# Mutating an antibody Fv against an excisionase-family DNA binding domain

An arginine on one of the target's helices is the landmark of this site, and in the starting model it sat between acidic side chains of the antibody. The target is an excisionase-family DNA binding domain-containing protein from Parafannyhessea umbonata.

Target sequence: MKLEMTYTVRQLHDMTGVPMTTIYDAIHKGLLKAKPLPGYERGYRIKESEVQRYFNGGDAVGSERP

Starting Fv: VH: DVQLKQSGSSLVQPSQSLSVTCTVSGFSLTSYTIHWVRQSPGKGLEWLGVIYMLGKTKYNAAFISRLSITKDNSKSQVFFKMNSLQARDTAIYYCARLASYDDGQPSKDYWGQGTSVTVSS VL: DIQVTQTPSSLSASLGGKVTITCKTSQDVYKELAWYQHKPGKGPRLLIHYASTLQPGIPSRFSGSGSGRDYSFSISNLEPEDIATYYCLQDYDGATFGGGTKLEIK

Backbone model:
Amino acid sequence: MKLEMTYTVRQLHDMTGVPMTTIYDAIHKGLLKAKPLPGYERGYRIKESEVQRYFNGGDAVGSERP
Amino acid sequence: DVQLKQSGSSLVQPSQSLSVTCTVSGFSLTSYTIHWVRQSPGKGLEWLGVIYMLGKTKYNAAFISRLSITKDNSKSQVFFKMNSLQARDTAIYYCARLASYDDGQPSKDYWGQGTSVTVSS
Amino acid sequence: DIQVTQTPSSLSASLGGKVTITCKTSQDVYKELAWYQHKPGKGPRLLIHYASTLQPGIPSRFSGSGSGRDYSFSISNLEPEDIATYYCLQDYDGATFGGGTKLEIK
Repeated sequence: MKLEMTYTVRQLHDMTGVPMTTIYDAIHKGLLKAKPLPGYERGYRIKESEVQRYFNGGDAVGSERP
Repeated sequence: DVQLKQSGSSLVQPSQSLSVTCTVSGFSLTSYTIHWVRQSPGKGLEWLGVIYMLGKTKYNAAFISRLSITKDNSKSQVFFKMNSLQARDTAIYYCARLASYDDGQPSKDYWGQGTSVTVSS
Repeated sequence: DIQVTQTPSSLSASLGGKVTITCKTSQDVYKELAWYQHKPGKGPRLLIHYASTLQPGIPSRFSGSGSGRDYSFSISNLEPEDIATYYCLQDYDGATFGGGTKLEIK
């Protein structure tokens, strides 16, 4: 089994600028698949394949617009 | 050896623009966000804006109409521009890599040396 | 933008005493709140990150707590070097400094 890169909600926010609340809401609604960490209430890991699907699928604001 | 080194002007006439360049070393702008903060005698510390790793920005609503943050990843430079300065904008302006949480480990922040800006009367 | 209300705006306390500063946010910031010390002629100094995590090299007499919209910061066993202005900072969405608390030691 291959290990896939995973990301935290904070990392996705810092990459994209998408608000933390928006990312958490997407996870809680099942729109963004995430694995909860045992013992953490808001600790999630999101696989890179799911990050690409969600953010490159047009759901996130891009890096542009000064 | 994380460093943020600031340049730009320190004396500005009313209604003119301020430009500050923050040159970073010891890390990549593709891996960290950069924030801008000022310290003024009347207001203390104020957050101005941020540029995220992929280049999106967010600005303090009070400054959004006259503030622009851009970067050049290949030059390790972040550019801060604020238009229409008035006396109340006299402050020390900083670029910073703020702390973020990291799986239970403390995160350190890093600040530029500051750019002292005086808006003449 | 998330508003942050920091109280009190100023404090006066005795050496060896304890002070407590509070910050209330307009919405839940999920412990993404830091505490800074600022002294004239120096840049801001991070003391506490993620509501309660003490930075390396910061004395244990500094502490923070809180969750949701309500956060507290305390300094015990006050020393003369603690004369400064203290700020909280939320960075959950953008960032916002509190209005600051100027601490004097009598």

Every structure here was predicted, and the verdicts on binding were computed from those structures, not measured. HC and LC mark the antibody's heavy and light chains, each numbered sequentially, and residues without either label belong to the target. Each mutant was compared with the parent sequence, meaning the best design up to that point.

## Around Arg10 and Asp14

With HC serine 100 to aspartate and LC aspartate 91 to serine, recognition of the target was predicted to deteriorate sharply. LC Asp91 had held Arg10, the landmark arginine, through a salt bridge and a backbone hydrogen bond, while HC Ser100 only brushed Arg10 and Asp14. The mutant could not be placed reliably on the target. Removing a countercharge for Arg10 and putting an acid near Asp14 were both plausible costs.

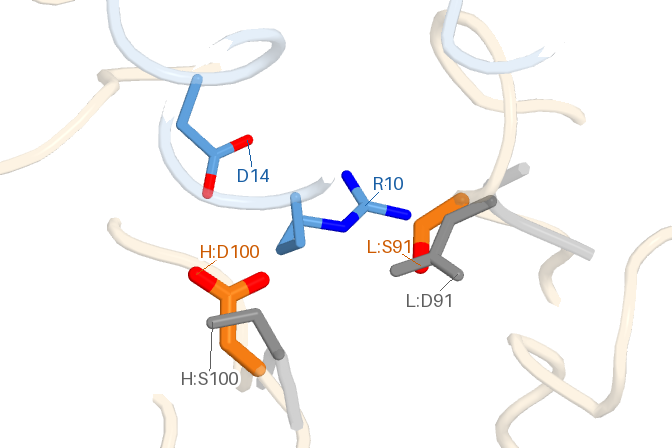
LC aspartate 91 to serine and HC serine 100 to aspartate near Arg10 and Asp14, with old side chains gray, new ones orange and target residues blue. In every panel, a dashed line is a polar contact in that particular model; only those that persist from model to model count as bonds in the text.

The mutant combining HC threonine 33 to histidine with LC tyrosine 30 to glutamate performed far worse than the parent sequence in the model. HC Thr33 had rested against Asp14, and LC Tyr30 against Arg42. No trustworthy complex emerged, so crowding by the larger histidine and loss of the tyrosine ring remained untested explanations.

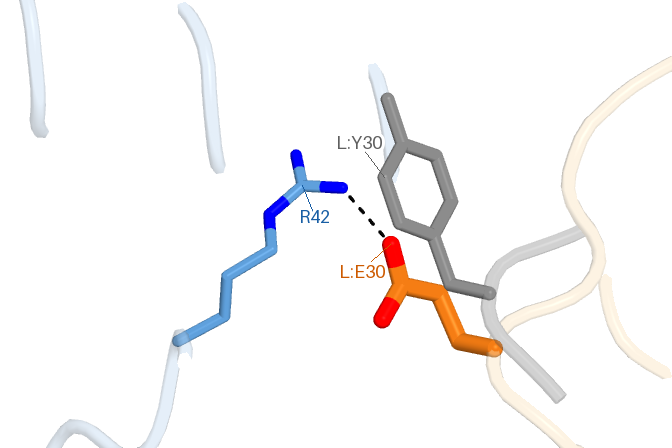
LC tyrosine 30 to glutamate, shown with Arg42.

## The helix ends at Met15 and Met20

HC leucine 54 to arginine, together with LC tyrosine 92 to asparagine, was predicted to weaken binding. HC Arg54 kept the leucine's backbone hydrogen bond and packing with Met15. LC Asn92 still hydrogen bonded to Thr21 and traded the tyrosine's packing on Met20 for a backbone hydrogen bond. LC Tyr30 also reached Thr21 and Tyr24, and LC Lys31 paired with Glu41. These contacts did not explain the decline, although a charge against greasy Met15 may have been unwelcome.

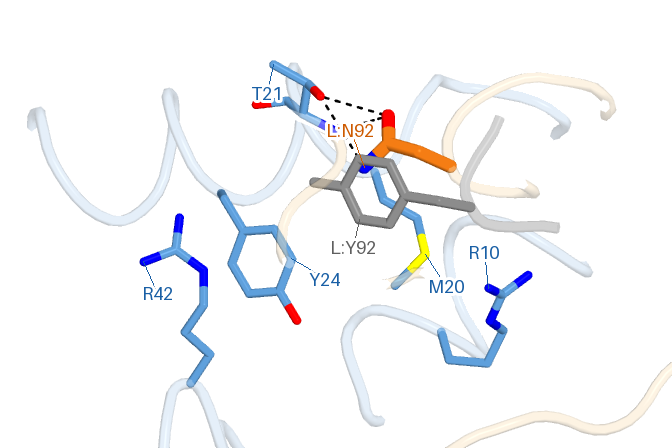
LC tyrosine 92 to asparagine among Arg10, Met20, Thr21, Tyr24 and Arg42.

According to the prediction, the mutant with HC tyrosine 52 to phenylalanine and LC glutamate 32 to glutamine bound better than the parent sequence. HC Phe52 lay on His13, Asp14 and Gly17 just as the tyrosine had, suggesting that the hydroxyl was dispensable. LC Gln32 replaced a salt bridge to Arg10 with a hydrogen bond, and HC Ser100 gained a hydrogen bond to Asp14. With LC Asp91 still present, a neutral partner may have been enough for Arg10. Neither mutation was tested alone, and both were carried forward.

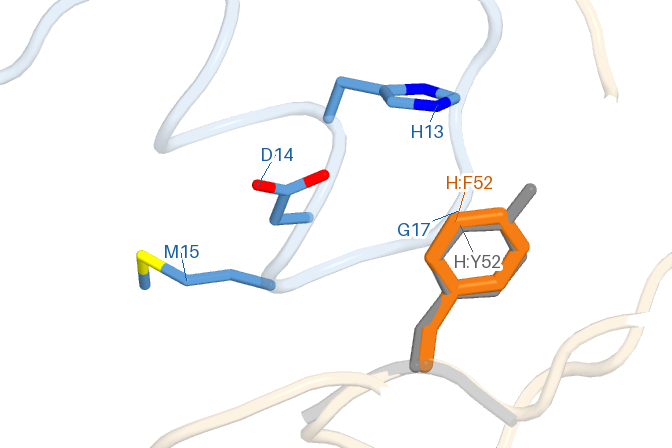
HC tyrosine 52 to phenylalanine beside His13, Asp14, Met15 and Gly17.

For HC methionine 53 to phenylalanine plus HC leucine 54 to lysine, computed binding fell steeply. The original residues had formed backbone hydrogen bonds to Asp14 and Met15, respectively, and packed over the end of that helix. The mutant's position was too uncertain to read contacts from. A rigid ring or a new charge could have disturbed this close backbone pairing.

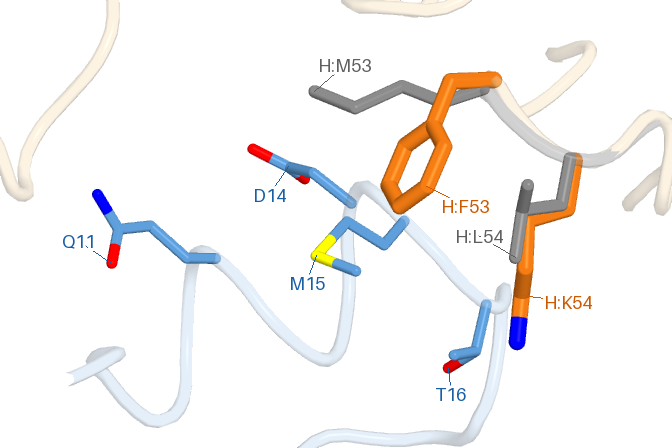
HC methionine 53 to phenylalanine and HC leucine 54 to lysine, laid onto the earlier design's pose near Gln11, Asp14, Met15 and Thr16.

When HC leucine 54 to tryptophan was paired with HC lysine 56 to leucine, predicted recognition deteriorated badly. HC Trp54 preserved the contacts with Met15 and Thr16, and HC Leu56, like the lysine, only grazed the target. Farther away, HC Ser100 lost its hydrogen bond to Asp14, and HC Asp102 lost those to Thr8 and Gln11. The bulky indole may have shifted the heavy chain enough to loosen CDR-H3.

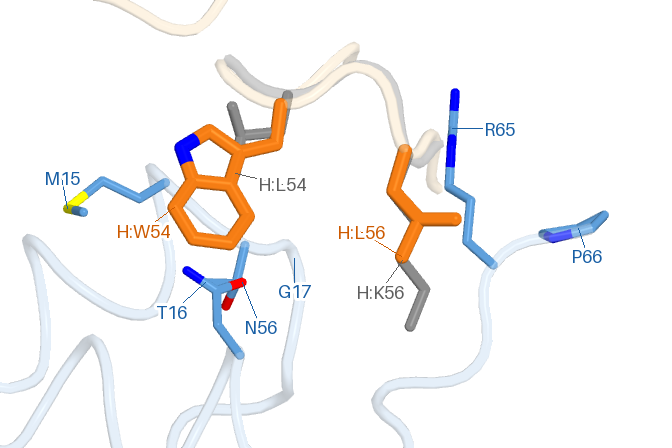
HC leucine 54 to tryptophan and HC lysine 56 to leucine, with the target's Met15, Thr16, Gly17, Asn56, Arg65 and Pro66.

## The loop bearing Tyr40 and Arg42, and nearby helices

The mutant carrying HC tyrosine 101 to threonine and HC aspartate 103 to tyrosine outperformed the parent sequence in the calculation. HC position 101 made only glancing contact with Arg10 either way. HC Asp103 had formed a salt bridge with Arg45, whereas HC Tyr103 hydrogen bonded to it and also packed on Leu37 and Tyr40. HC Asp102 moved its contacts from Gln11 to Arg10. The added nonpolar contact may have helped, but so might a change in loop shape from the threonine. Both mutations were kept.

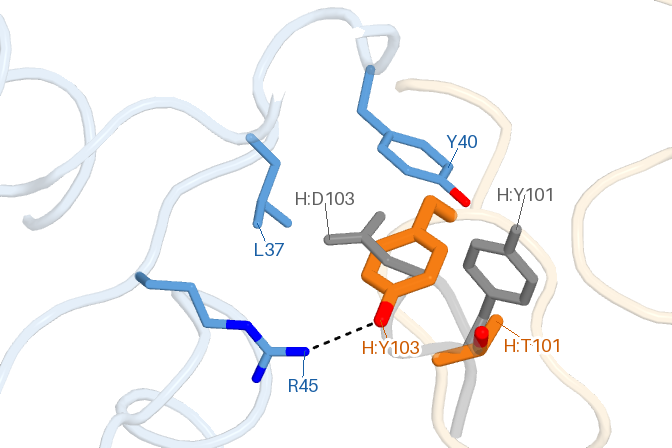
HC aspartate 103 to tyrosine and HC tyrosine 101 to threonine, with the old binder laid onto the new pose and Leu37, Tyr40 and Arg45 drawn.

HC leucine 54 to valine with LC tyrosine 30 to phenylalanine was predicted to weaken binding greatly. Locally, little changed: HC Val54 still held Met15 and now touched Thr16, and LC Phe30 still packed on Arg42. However, HC Ser100 lost its hydrogen bonds to Arg10 and Asp14, HC Asp102 lost its bond to the Arg10 backbone, and LC Asp28 came close to the similarly charged Glu41. New hydrogen bonds to Tyr44 and Arg42 apparently did not compensate.

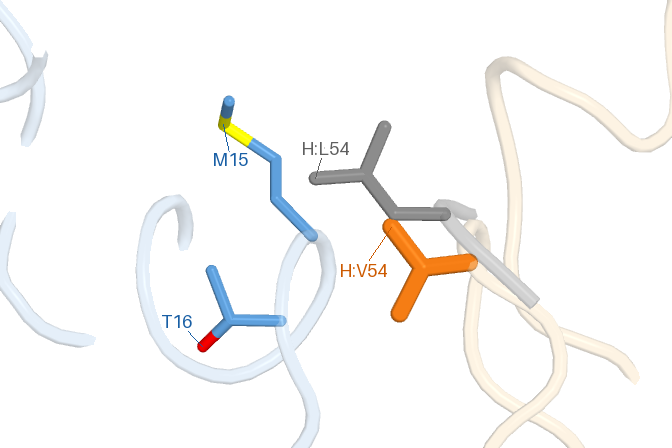
HC leucine 54 to valine next to Met15 and Thr16.

According to the prediction, LC tyrosine 92 to serine on its own gave better binding than the parent sequence. The tyrosine had packed on Met20 and hydrogen bonded to Thr21. The serine gave up the Thr21 bond but kept the packing and gained a backbone hydrogen bond with Met20. LC Tyr30 now packed on Met20 too, LC Asp28 formed a salt bridge with Arg42, and HC Phe52 reached Thr16, although HC Asp102 let go of the Arg10 backbone.

The smaller side chain probably let the light chain settle closer. Asparagine had made the same backbone bond in a mutant that fared worse, but that one also carried HC Arg54. LC Ser92 joined the parent sequence.

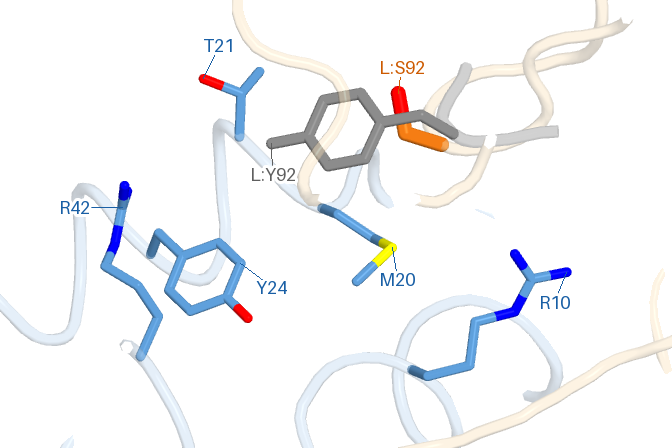
LC tyrosine 92 to serine, with Arg10, Met20, Thr21, Tyr24 and Arg42.

For HC lysine 56 to asparagine combined with LC tyrosine 30 to glutamate, modelled binding declined. HC Asn56 gained a hydrogen bond to the Thr16 backbone. LC Tyr30 had by now spread across Met20, Thr21, Tyr24 and Arg42, and the glutamate lost both the Met20 packing and the hydrogen bond to Thr21. It did form a salt bridge with Arg42, but LC Asp28 lost its own. The mutant may thus have given up a broad aromatic contact merely to move an ion pair.

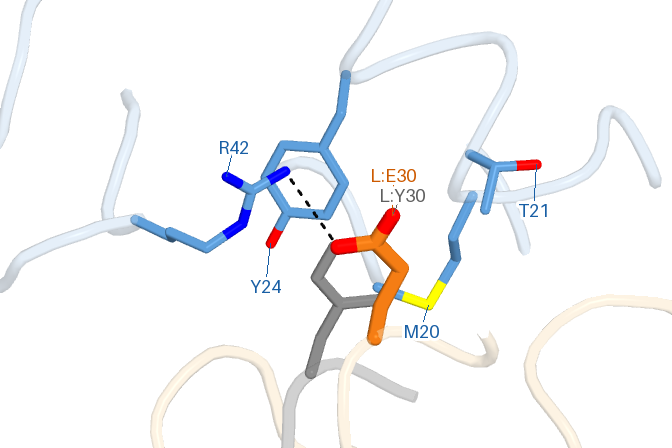
LC tyrosine 30 to glutamate facing Met20, Thr21, Tyr24 and Arg42.

## From His13 to Pro19

With HC leucine 54 to phenylalanine and LC aspartate 93 to methionine, recognition was expected to deteriorate severely. HC Phe54 kept the backbone bond and packing with Met15 and added Thr16, while LC Met93 lay on Pro19 as the aspartate had. The contacts offered no clear reason for so large a drop.

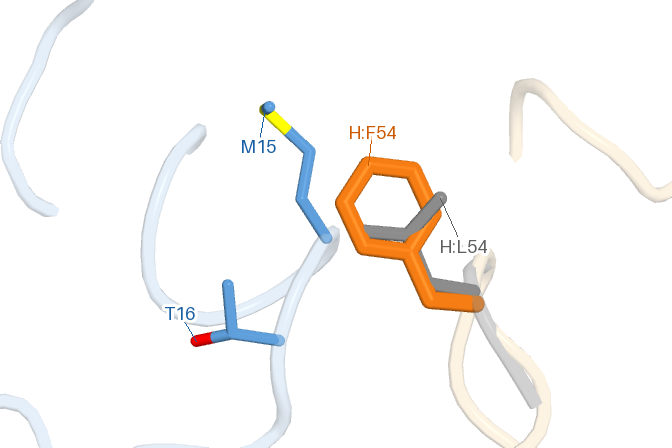
HC leucine 54 to phenylalanine beside Met15 and Thr16.

The single mutant HC phenylalanine 52 to leucine performed far worse than the parent sequence in the model. The ring had covered His13, Asp14, Thr16 and Gly17, but leucine hardly reached this surface. HC Leu54 lost its backbone bond to Met15, HC Ser100 its bond to Asp14, and LC Tyr30 its packing on Met20. New backbone contacts from HC Lys56 and HC Lys58 to Thr16 and Gly17 did not rescue it. Glycine leaves the backbone exposed, and a flat ring probably fitted there in a way that a branched side chain could not.

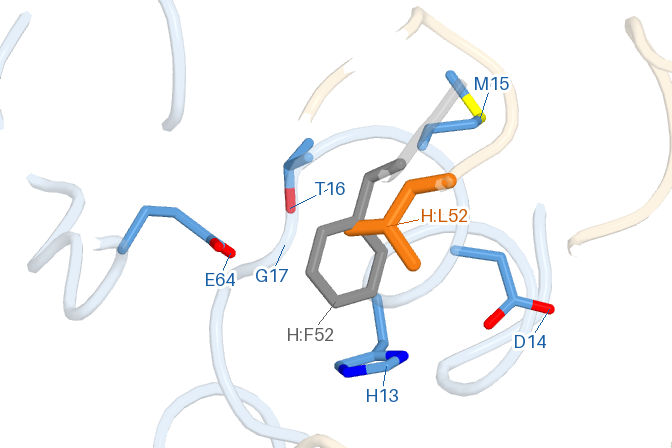
HC phenylalanine 52 to leucine, with His13, Asp14, Met15, Thr16, Gly17 and Glu64.

HC phenylalanine 52 to alanine, made alongside LC aspartate 93 to arginine, was predicted to weaken binding drastically. No dependable binding mode was found. Losing the ring over His13 to Gly17 was a likely cause, given the leucine result, though a charge reversal beside Pro19 could also have contributed.

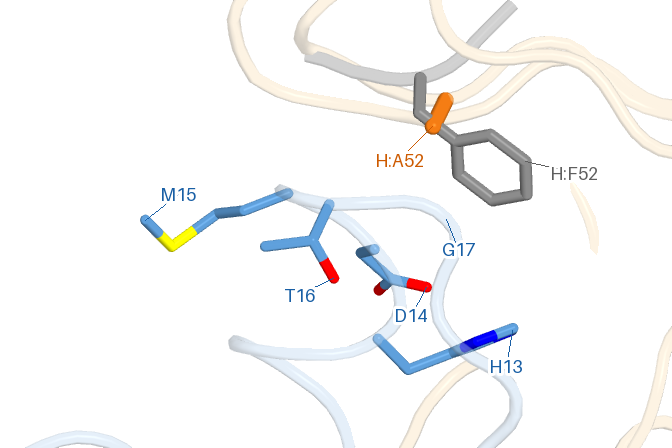
HC phenylalanine 52 to alanine over the stretch from His13 to Gly17.

## Arg45, Met15 and Arg10

According to the prediction, HC tyrosine 103 to glutamate bound about as well as the parent sequence. In that parent the tyrosine's only clear contact was with Tyr40. Glutamate kept this packing and added a salt bridge to Arg45, while HC Asp102 regained its bond to the Arg10 backbone. The new ion pair may have been offset by the loss of the ring or the cost of shedding water. The tyrosine stayed.

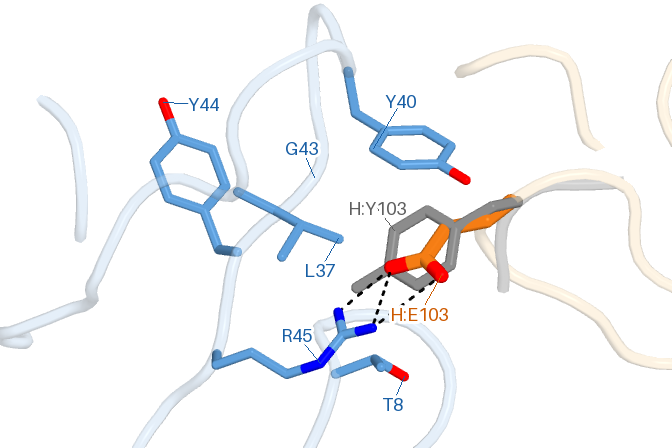
HC tyrosine 103 to glutamate, with Thr8, Leu37, Tyr40, Gly43, Tyr44 and Arg45.

For HC leucine 54 to isoleucine plus LC aspartate 91 to tryptophan, computed binding dropped sharply. The model could not settle on a credible complex. Tryptophan removed the acid that paired with Arg10 and added considerable bulk, while isoleucine put a branch next to the backbone that bonded to Met15. Either could have been responsible.

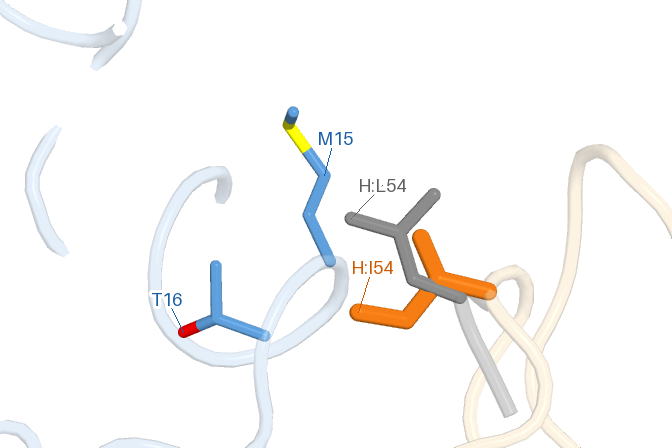
HC leucine 54 to isoleucine, laid onto the earlier design's pose near Met15 and Thr16.

## The whole interface

The best design carried HC Phe52, HC Thr101, HC Tyr103, LC Gln32 and LC Ser92. It was predicted to bind far better than the starting Fv, with a confidently modelled interface.

Final Fv: VH: DVQLKQSGSSLVQPSQSLSVTCTVSGFSLTSYTIHWVRQSPGKGLEWLGVIFMLGKTKYNAAFISRLSITKDNSKSQVFFKMNSLQARDTAIYYCARLASTDYGQPSKDYWGQGTSVTVSS VL: DIQVTQTPSSLSASLGGKVTITCKTSQDVYKQLAWYQHKPGKGPRLLIHYASTLQPGIPSRFSGSGSGRDYSFSISNLEPEDIATYYCLQDSDGATFGGGTKLEIK

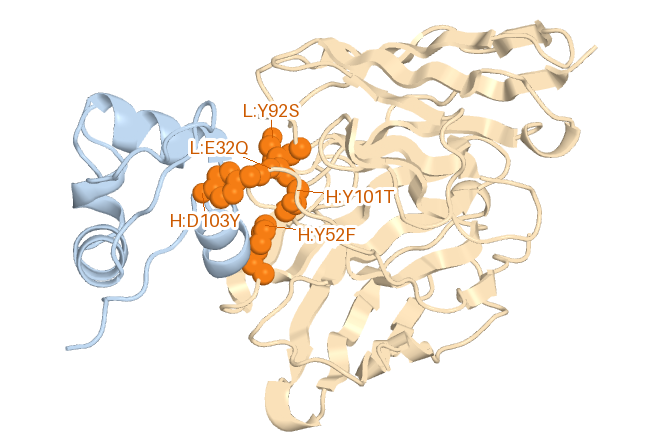
The final complex, with the target pale blue, the binder pale orange and the side chains that differ from the start as orange spheres.

The predictions favored an aromatic ring at HC 52, lying across His13 to Gly17, and a small serine at LC 92, next to the Met20 backbone. These were the positions where single mutations clearly mattered. Around Arg10 they favored an acid at LC 91, with neutral hydrogen bonding from LC Gln32 and from HC Ser100, which also reached Asp14. The best design also kept HC Met53 and HC Leu54 paired with the Asp14 and Met15 backbone, LC Tyr30 across Met20, Thr21, Tyr24 and Arg42, and LC Asp28 opposite Arg42. HC 103 accepted either tyrosine or glutamate against Tyr40.

The clearest thing to avoid was replacing the HC 52 ring with a smaller aliphatic side chain. Every mutant that altered HC Leu54, LC Tyr30, LC Asp91 or LC Asp93 was also predicted to bind worse, though each carried a second mutation that may have shared the blame. Extra salt bridges were no guarantee of a predicted gain on this surface, where close packing and backbone hydrogen bonds appeared to matter more.